# A minibinder against a Leptospira PF07611 domain protein

The surface covered by this binder is an exposed β-strand with flanking helices and loops, part of a PF07611 domain protein from Leptospira. The binder has 63 residues. Its strand 2 pairs with the target strand, while its helices 1 and 2 rest against the surrounding surface.

Target sequence: MKPLPEITRKAYDEMVEYTRSNGIRLIIVLMPIQIEEIFCRNRGLYHPLENYALRAATYFEKKGIPVLKLRKETSEMCGEVIEVSGEKKFSGIRDYFIPEDGHLTVSGNRWAKRVLEKQLKELEKNAF

Starting binder: MFVRKRVSSGKLDDEIIEILRELLPDRNVVKVIPVDENGDVYVYVASEDKEVERRISSLLDRI

Backbone model:
């Protein structure tokens, strides 16, 4: 895996040092790509479009900075039965993200909040 | 207040920021790394301290 570009790495180094020196907790949130193939990756196969985000995540993890990986919680977007407005249907990326707009739907906001709450609670539990 | 870098739409990040504001204590700095086809990196800082915002924004403008 290639390292981050030098200009990016230097900026991240300064951000990490600045936040640590000032007692500011830095948390990284890794958003999923809004492409169904990537959301529903089978068998853990890596996708080339994820390279930059994975390199950034690796950088922060090596520095001991928490990285919340929301994509690991996307299985419900991949053809599962869900309930929307009282009706059962098979899930898809469009139930969570507005097409071509990228905003979260009502279900998308509920998903994001649930996932962030879960991962933040796990983060706080491990910090003790 | 959030510091944004290379925000292509702002719409997805705004919703995530709103959730993070609800869930995180003051003085947290949050960097969101969305993955898109262009490989852009987005950084968001959730802080009430304007000097933190200015400093982080300045650093990220260099990327």

All structures and binding outcomes here are computed rather than measured in the laboratory. Each trial makes substitutions in the parent, the best binder design up to that point.

## 1. D36V and V52W

Binder Asp36, in strand 2, grazes target Leu49, and Val52, in helix 2, rests on target Ile24. The predicted result is a loss of binding, and the starting design is kept. The variant cannot be placed reliably on the target. Tryptophan may be too bulky here, but its effect cannot be separated from that of D36V.

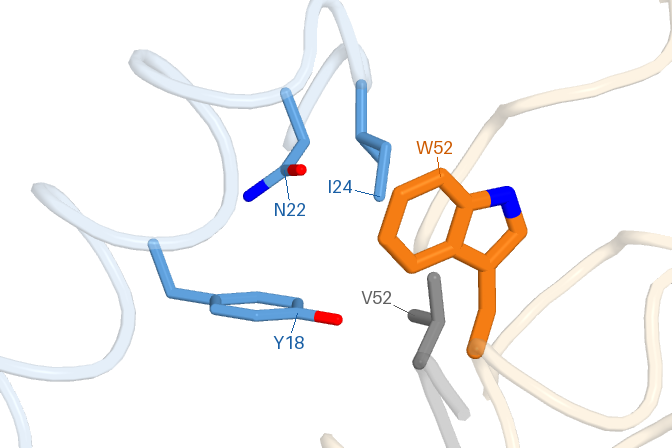
V52W near target Tyr18, Asn22 and Ile24, with the old side chain gray, the new one orange and target residues blue. Throughout, dashed lines are the polar contacts of just the one model drawn; some don't hold up in repeat predictions, and the text doesn't count them.

## 2. E37R

Glu37, in a binder loop, lightly touches target Leu49. In the modelled complex, the variant binds about as favorably as the parent, which is retained. The binder shifts, and Arg37 meets target Glu100 and Gly102, hydrogen-bonding to the former's backbone. Packing also appears against target Ile27, Ile28 and Leu30, so added contacts need not bring an advantage.

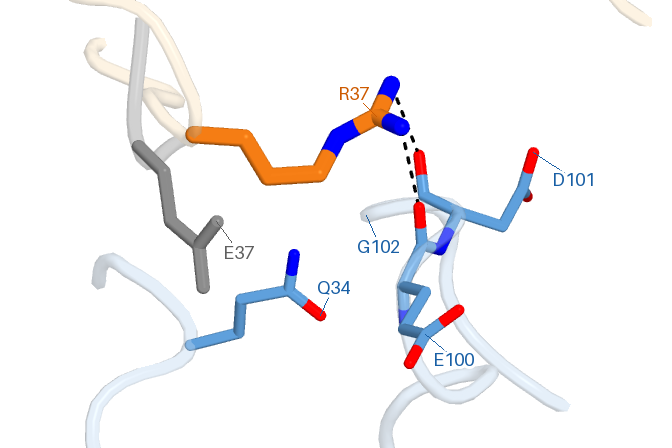
E37R near target Glu100 and Gly102, with the old binder laid onto the new pose.

## 3. E51H

Binder Glu51, in helix 2, just reaches target Tyr18. Applied to the parent, E51H is predicted to be roughly neutral and is not adopted. Histidine makes the same marginal contact, suggesting a peripheral position.

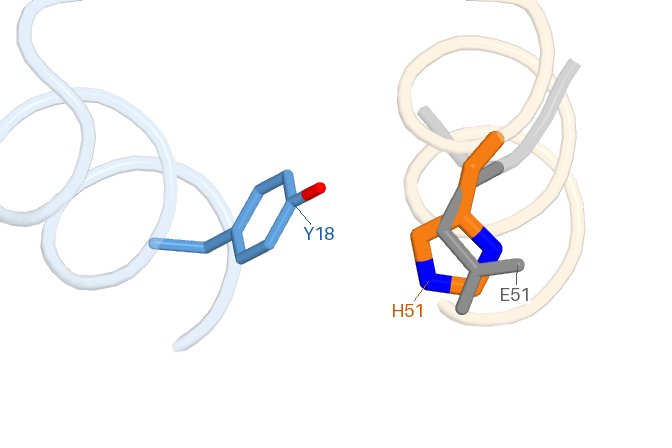
E51H beside target Tyr18.

## 4. L20R

Binder Leu20, in helix 1, has no consistent target partner. The computed verdict is an impaired binder, and the parent stands. No dependable binding arrangement emerges. Lost contacts cannot explain this, although a charge might disturb the packing that positions the helix.

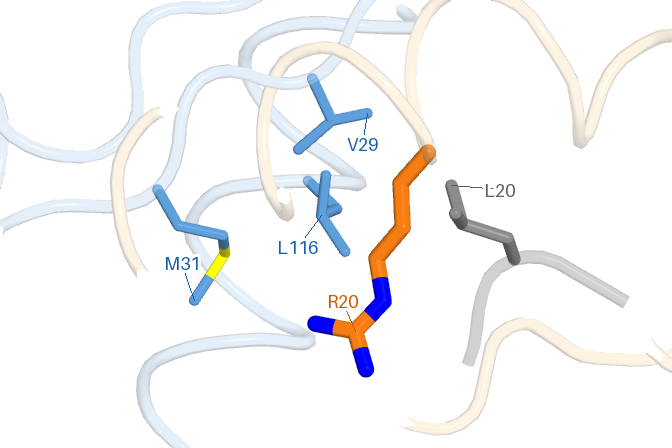
L20R laid onto the earlier pose, near target Val29, Met31 and Leu116.

## 5. L23Q

Binder Leu23, in helix 1, lies against target Leu116, Glu117 and Leu120. The substitution is predicted to destabilize binding and is dropped. The binder's placement becomes uncertain, plausibly because a polar amide is a poor partner for the two target leucines.

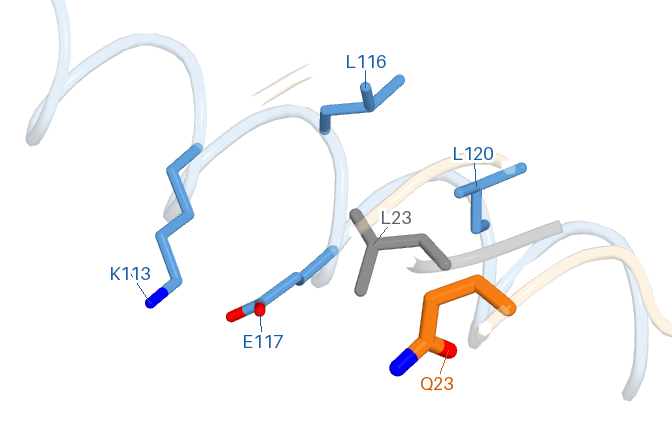
L23Q facing target Leu116, Glu117 and Leu120.

## 6. L20M, V35I, V52W and I56V

Binder Leu20 lacks a steady contact, while Val35 in strand 2 meets target Ile33. In helix 2, Val52 touches target Ile24, and Ile56 touches target Met15 and Tyr18. The prediction is a loss of binding, leaving the parent unchanged. The complex is poorly defined, as in the earlier trial containing V52W, which makes tryptophan a suspect without isolating it.

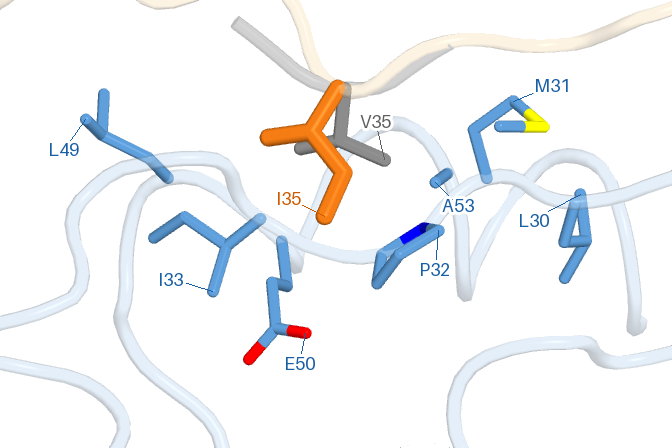
V35I near target Leu30, Ile33 and Leu49.

## 7. K31L

Binder Lys31, in strand 2, hydrogen-bonds to target Tyr12 and lies among target Tyr12, Ile28 and Phe60. Its backbone pairs with target Ile27 and Val29. In the modelled complex, the variant binds far more favorably and becomes the parent.

Leu31 gives up the side-chain hydrogen bond but preserves the packing and strand pairing, and adds target Met15. This pocket is largely nonpolar. Burying lysine strips water from a charged group, a cost that one hydrogen bond probably fails to repay and that leucine avoids.

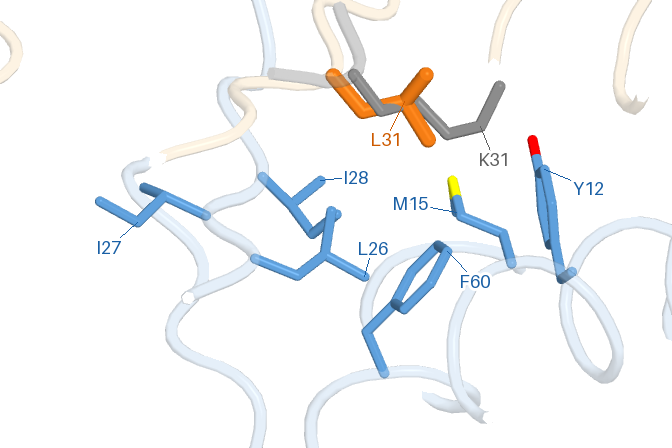
K31L among target Tyr12, Met15, Ile28 and Phe60.

## 8. L60Y

Binder Leu60, in helix 2, contacts target Tyr12 and Met15. Applied to the new parent, L60Y leaves predicted binding about the same and is not kept. Tyrosine finds no steady partner, and binder Ile63 loses target Thr8. These contacts appear dispensable.

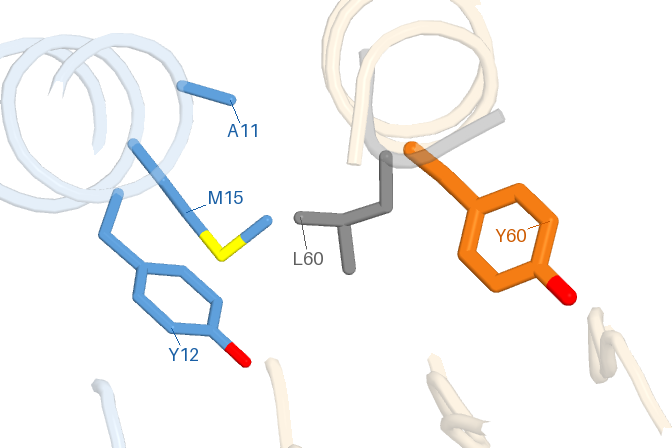
L60Y near target Ala11, Tyr12 and Met15.

## 9. I19L, E22P, L23P and V41T

In binder helix 1, Ile19 touches target Lys113, Glu22 forms a salt bridge with it, and Leu23 meets target Leu116, Glu117 and Leu120. Binder Val41, in strand 3, rests on target Tyr52. The variant is predicted to be a poorer binder and is set aside.

Leu19 adds target Asn109, but the salt bridge disappears, Pro23 retains only target Glu117, and Thr41 makes only glancing contacts. Adjacent prolines, lacking backbone hydrogen-bond donors, probably distort the helix, although no substitution is tested alone.

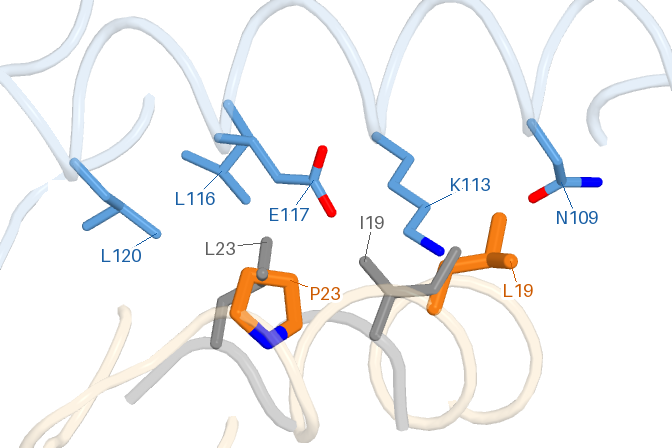
I19L and L23P near target Asn109, Lys113 and Glu117.

## 10. R62Y

Binder Arg62, in helix 2, forms a salt bridge with target Glu14. The change is computed to destabilize binding, so arginine stays. Tyr62 merely brushes target Ile7. New packing elsewhere, against target Leu49 and Ala11, apparently does not replace the charge pair.

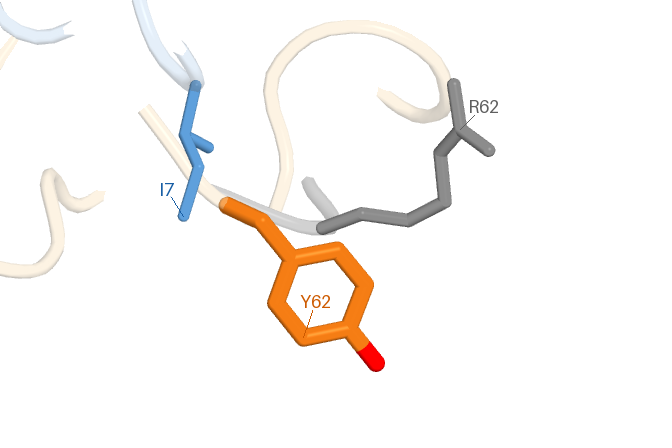
R62Y near target Ile7, with the old binder laid onto the new pose.

## 11. V52A

Binder Val52 sits against target Ile24. The prediction for V52A is a loss of binding, and valine is retained. Alanine scarcely reaches target Tyr18 and Ile24, and binder Ile63 loses target Tyr12. A lone methyl group seems too small to seat this part of helix 2.

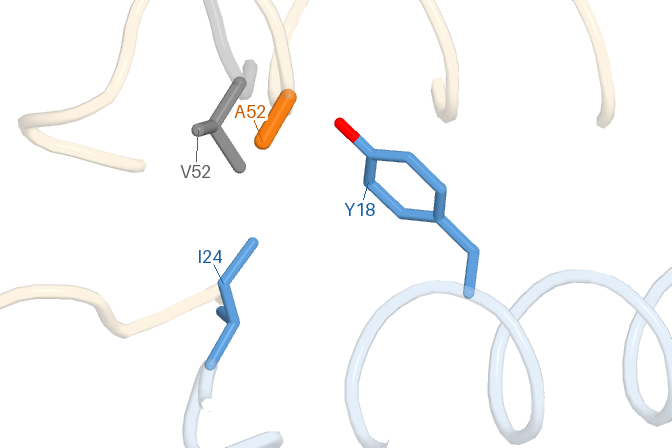
V52A beside target Tyr18 and Ile24.

## 12. V29F, V30T, P34K and L60Y

Along binder strand 2, Val29 contacts target Ile24 and Leu26, Val30 meets target Val29, and Pro34 meets target Met31. Binder Leu60 touches target Tyr12 and Met15. The modelled variant binds less favorably than the parent and is discarded.

Phe29 keeps its backbone bonds to target Arg25 and Ile27 but trades target Ile24 for Met15 and Thr19. Thr30 and Lys34 retain their partners, while Tyr60 has none. Since L60Y alone is about neutral, the strand substitutions are likelier causes, perhaps through crowding or added polarity.

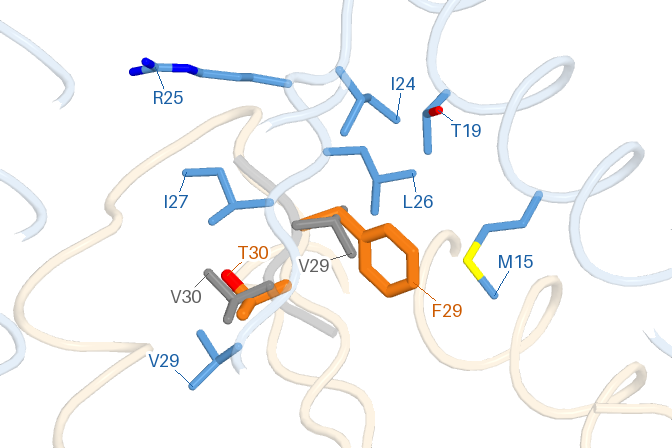
V29F and V30T near target Met15, Thr19, Leu26 and Val29.

## 13. L12Y and R27S

Both positions lie in binder loops. Leu12 grazes target His103, while Arg27 hydrogen-bonds to the backbone of target Asn22 and pairs its own backbone with target Arg25. Together the substitutions are predicted to disfavor binding, and neither is kept.

Tyr12 settles against target His103 and binder Ile33 gains target Ile28, but Ser27 loses the hydrogen bonds. Loosening this end of the strand pairing may outweigh the added packing.

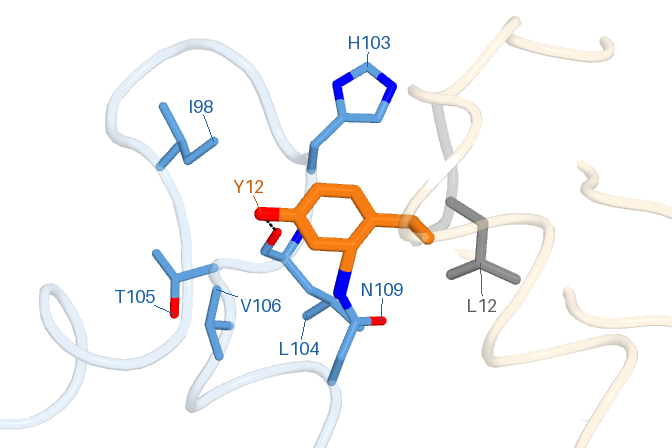
L12Y near target His103 and Leu104, with the old binder laid onto the new pose.

## 14. E15R, R27S, V30I and E37V

Binder Glu15, in helix 1, hydrogen-bonds to target Asn109, and Arg27 to target Asn22 and Arg25. Binder Val30 contacts target Val29, and Glu37 skims target Gln34 and Ile35. The computed verdict is an impaired binder, so the parent remains.

Arg15 still touches target Asn109 but without the hydrogen bond, Ser27 and Ile30 make only faint contacts, and Val37 gains target Ile33. Lost hydrogen bonds are a plausible cause, though R27S is again not isolated.

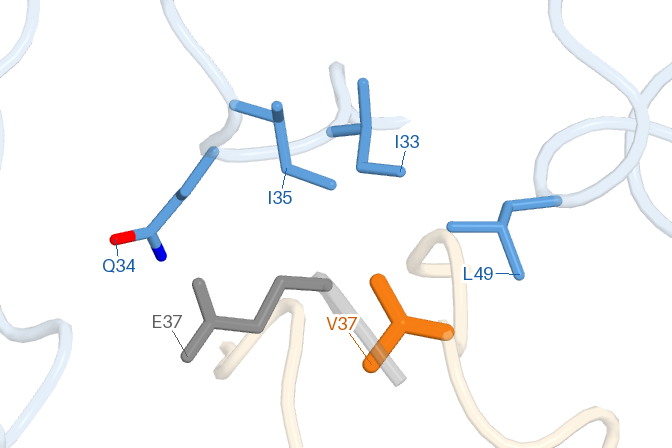
E37V near target Ile33, Gln34 and Ile35.

## 15. G10F and I33R

Gly10, in a binder loop, brushes target His103. Binder Ile33, in strand 2, pairs with the backbone of target Val29 and lies against target Leu30 and Tyr52. The combination is predicted to destabilize binding and is dropped.

Phe10 has no steady partner, and Arg33 only grazes target Val29 and Met31. Placing a charge on this nonpolar surface probably disrupts both packing and pairing, although G10F may contribute.

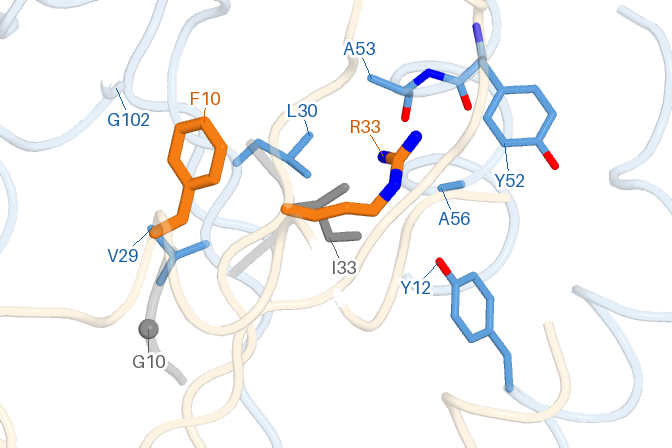
I33R and G10F with target Val29, Leu30, Tyr52 and Gly102.

## 16. G10L, L12S, N28K and I63S

Binder Gly10 and Leu12 lightly touch target His103, and Asn28 in strand 2 skims target Ile24 and Arg25. The binder's terminal Ile63 covers target Thr8, Ala11 and Tyr12. The predicted result is a loss of binding, and the parent is kept.

Leu10 lacks a steady contact, Ser12 and Lys28 remain marginal, and Ser63 meets target Ile7 instead. Losing the terminal hydrophobic packing is one possible explanation.

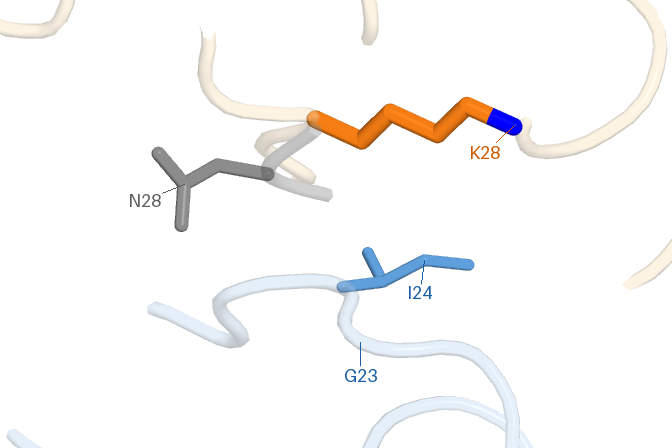
N28K near target Gly23 and Ile24, with the old binder laid onto the new pose.

## 17. P34Q and L60A

Binder Pro34 contacts target Met31, and Leu60 contacts target Tyr12 and Met15. In the modelled complex, the variant binds more favorably, and both substitutions join K31L in the parent.

Gln34 keeps target Met31, Ala60 scarcely reaches target Met15, and binder Val32 gains target Val29. Replacing proline restores a backbone NH and may regularize the strand, while alanine may ease crowding. The trial cannot apportion the gain.

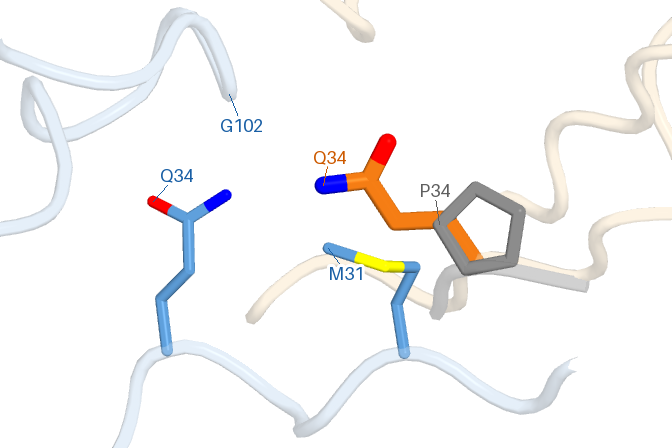
P34Q near target Met31, Gln34 and Gly102.

## 18. K11L, I19H, V32I and R55K

Binder loop residue Lys11 has no steady partner, Ile19 touches target Lys113, and Val32 in strand 2 meets target Val29 and Met31. Binder Arg55, in helix 2, rests on target Tyr18 and forms a salt bridge with target Glu14. Applied to the parent, the set is predicted to favor binding and is carried forward.

Leu11 now lies against target Gly102 and His103. His19 and Ile32 keep their partners, and Lys55 retains the tyrosine contact without the salt bridge. Binder Leu12 and Leu24 gain target Leu104 and Leu120, respectively. Better loop packing may explain the gain, but credit belongs to the set.

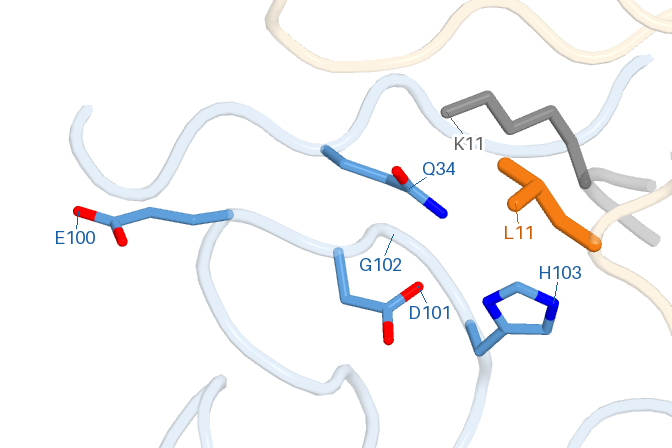
K11L near target Gly102 and His103.

## The resulting design

The best design carries K11L, I19H, K31L, V32I, P34Q, R55K and L60A. It is predicted to bind far better than the start, with a confidently modelled interface.

Final binder: MFVRKRVSSGLLDDEIIEHLRELLPDRNVVLIIQVDENGDVYVYVASEDKEVERKISSLADRI

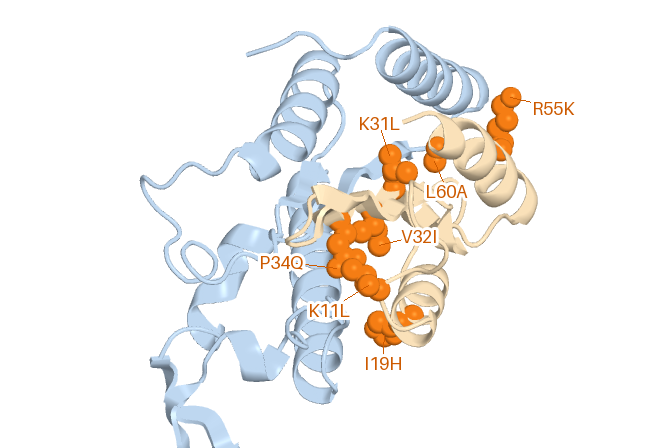
The final complex, with the target pale blue, the binder pale orange and side chains that differ from the start as orange spheres.

## What this target wants from a binder

The predictions favor a strand whose backbone, at binder positions 27, 29, 31 and 33, pairs with the target from Arg25 to Met31. The clearest preference is for leucine over lysine at binder position 31, against target Met15 and Ile28. Grouped substitutions suggest, less firmly, keeping branched hydrophobic residues at binder positions 29 and 33, and arginine at 27 to reach the backbone of target Asn22.

In the binder's helices, the predictions favor leucines at 20 and 23, a medium-sized nonpolar residue at 52 against target Ile24, and arginine at 62 opposite target Glu14. Leucine at 11 and glutamine at 34 belong to favorable combinations, while position 60 tolerates different sizes.

The changes to avoid, on these predictions, are charge in the strand's nonpolar contacts, polar replacements for the helix 1 leucines, and probably prolines in that helix or a bulky ring at 52. Matching side-chain chemistry to the surface appears to matter more than simply adding contacts.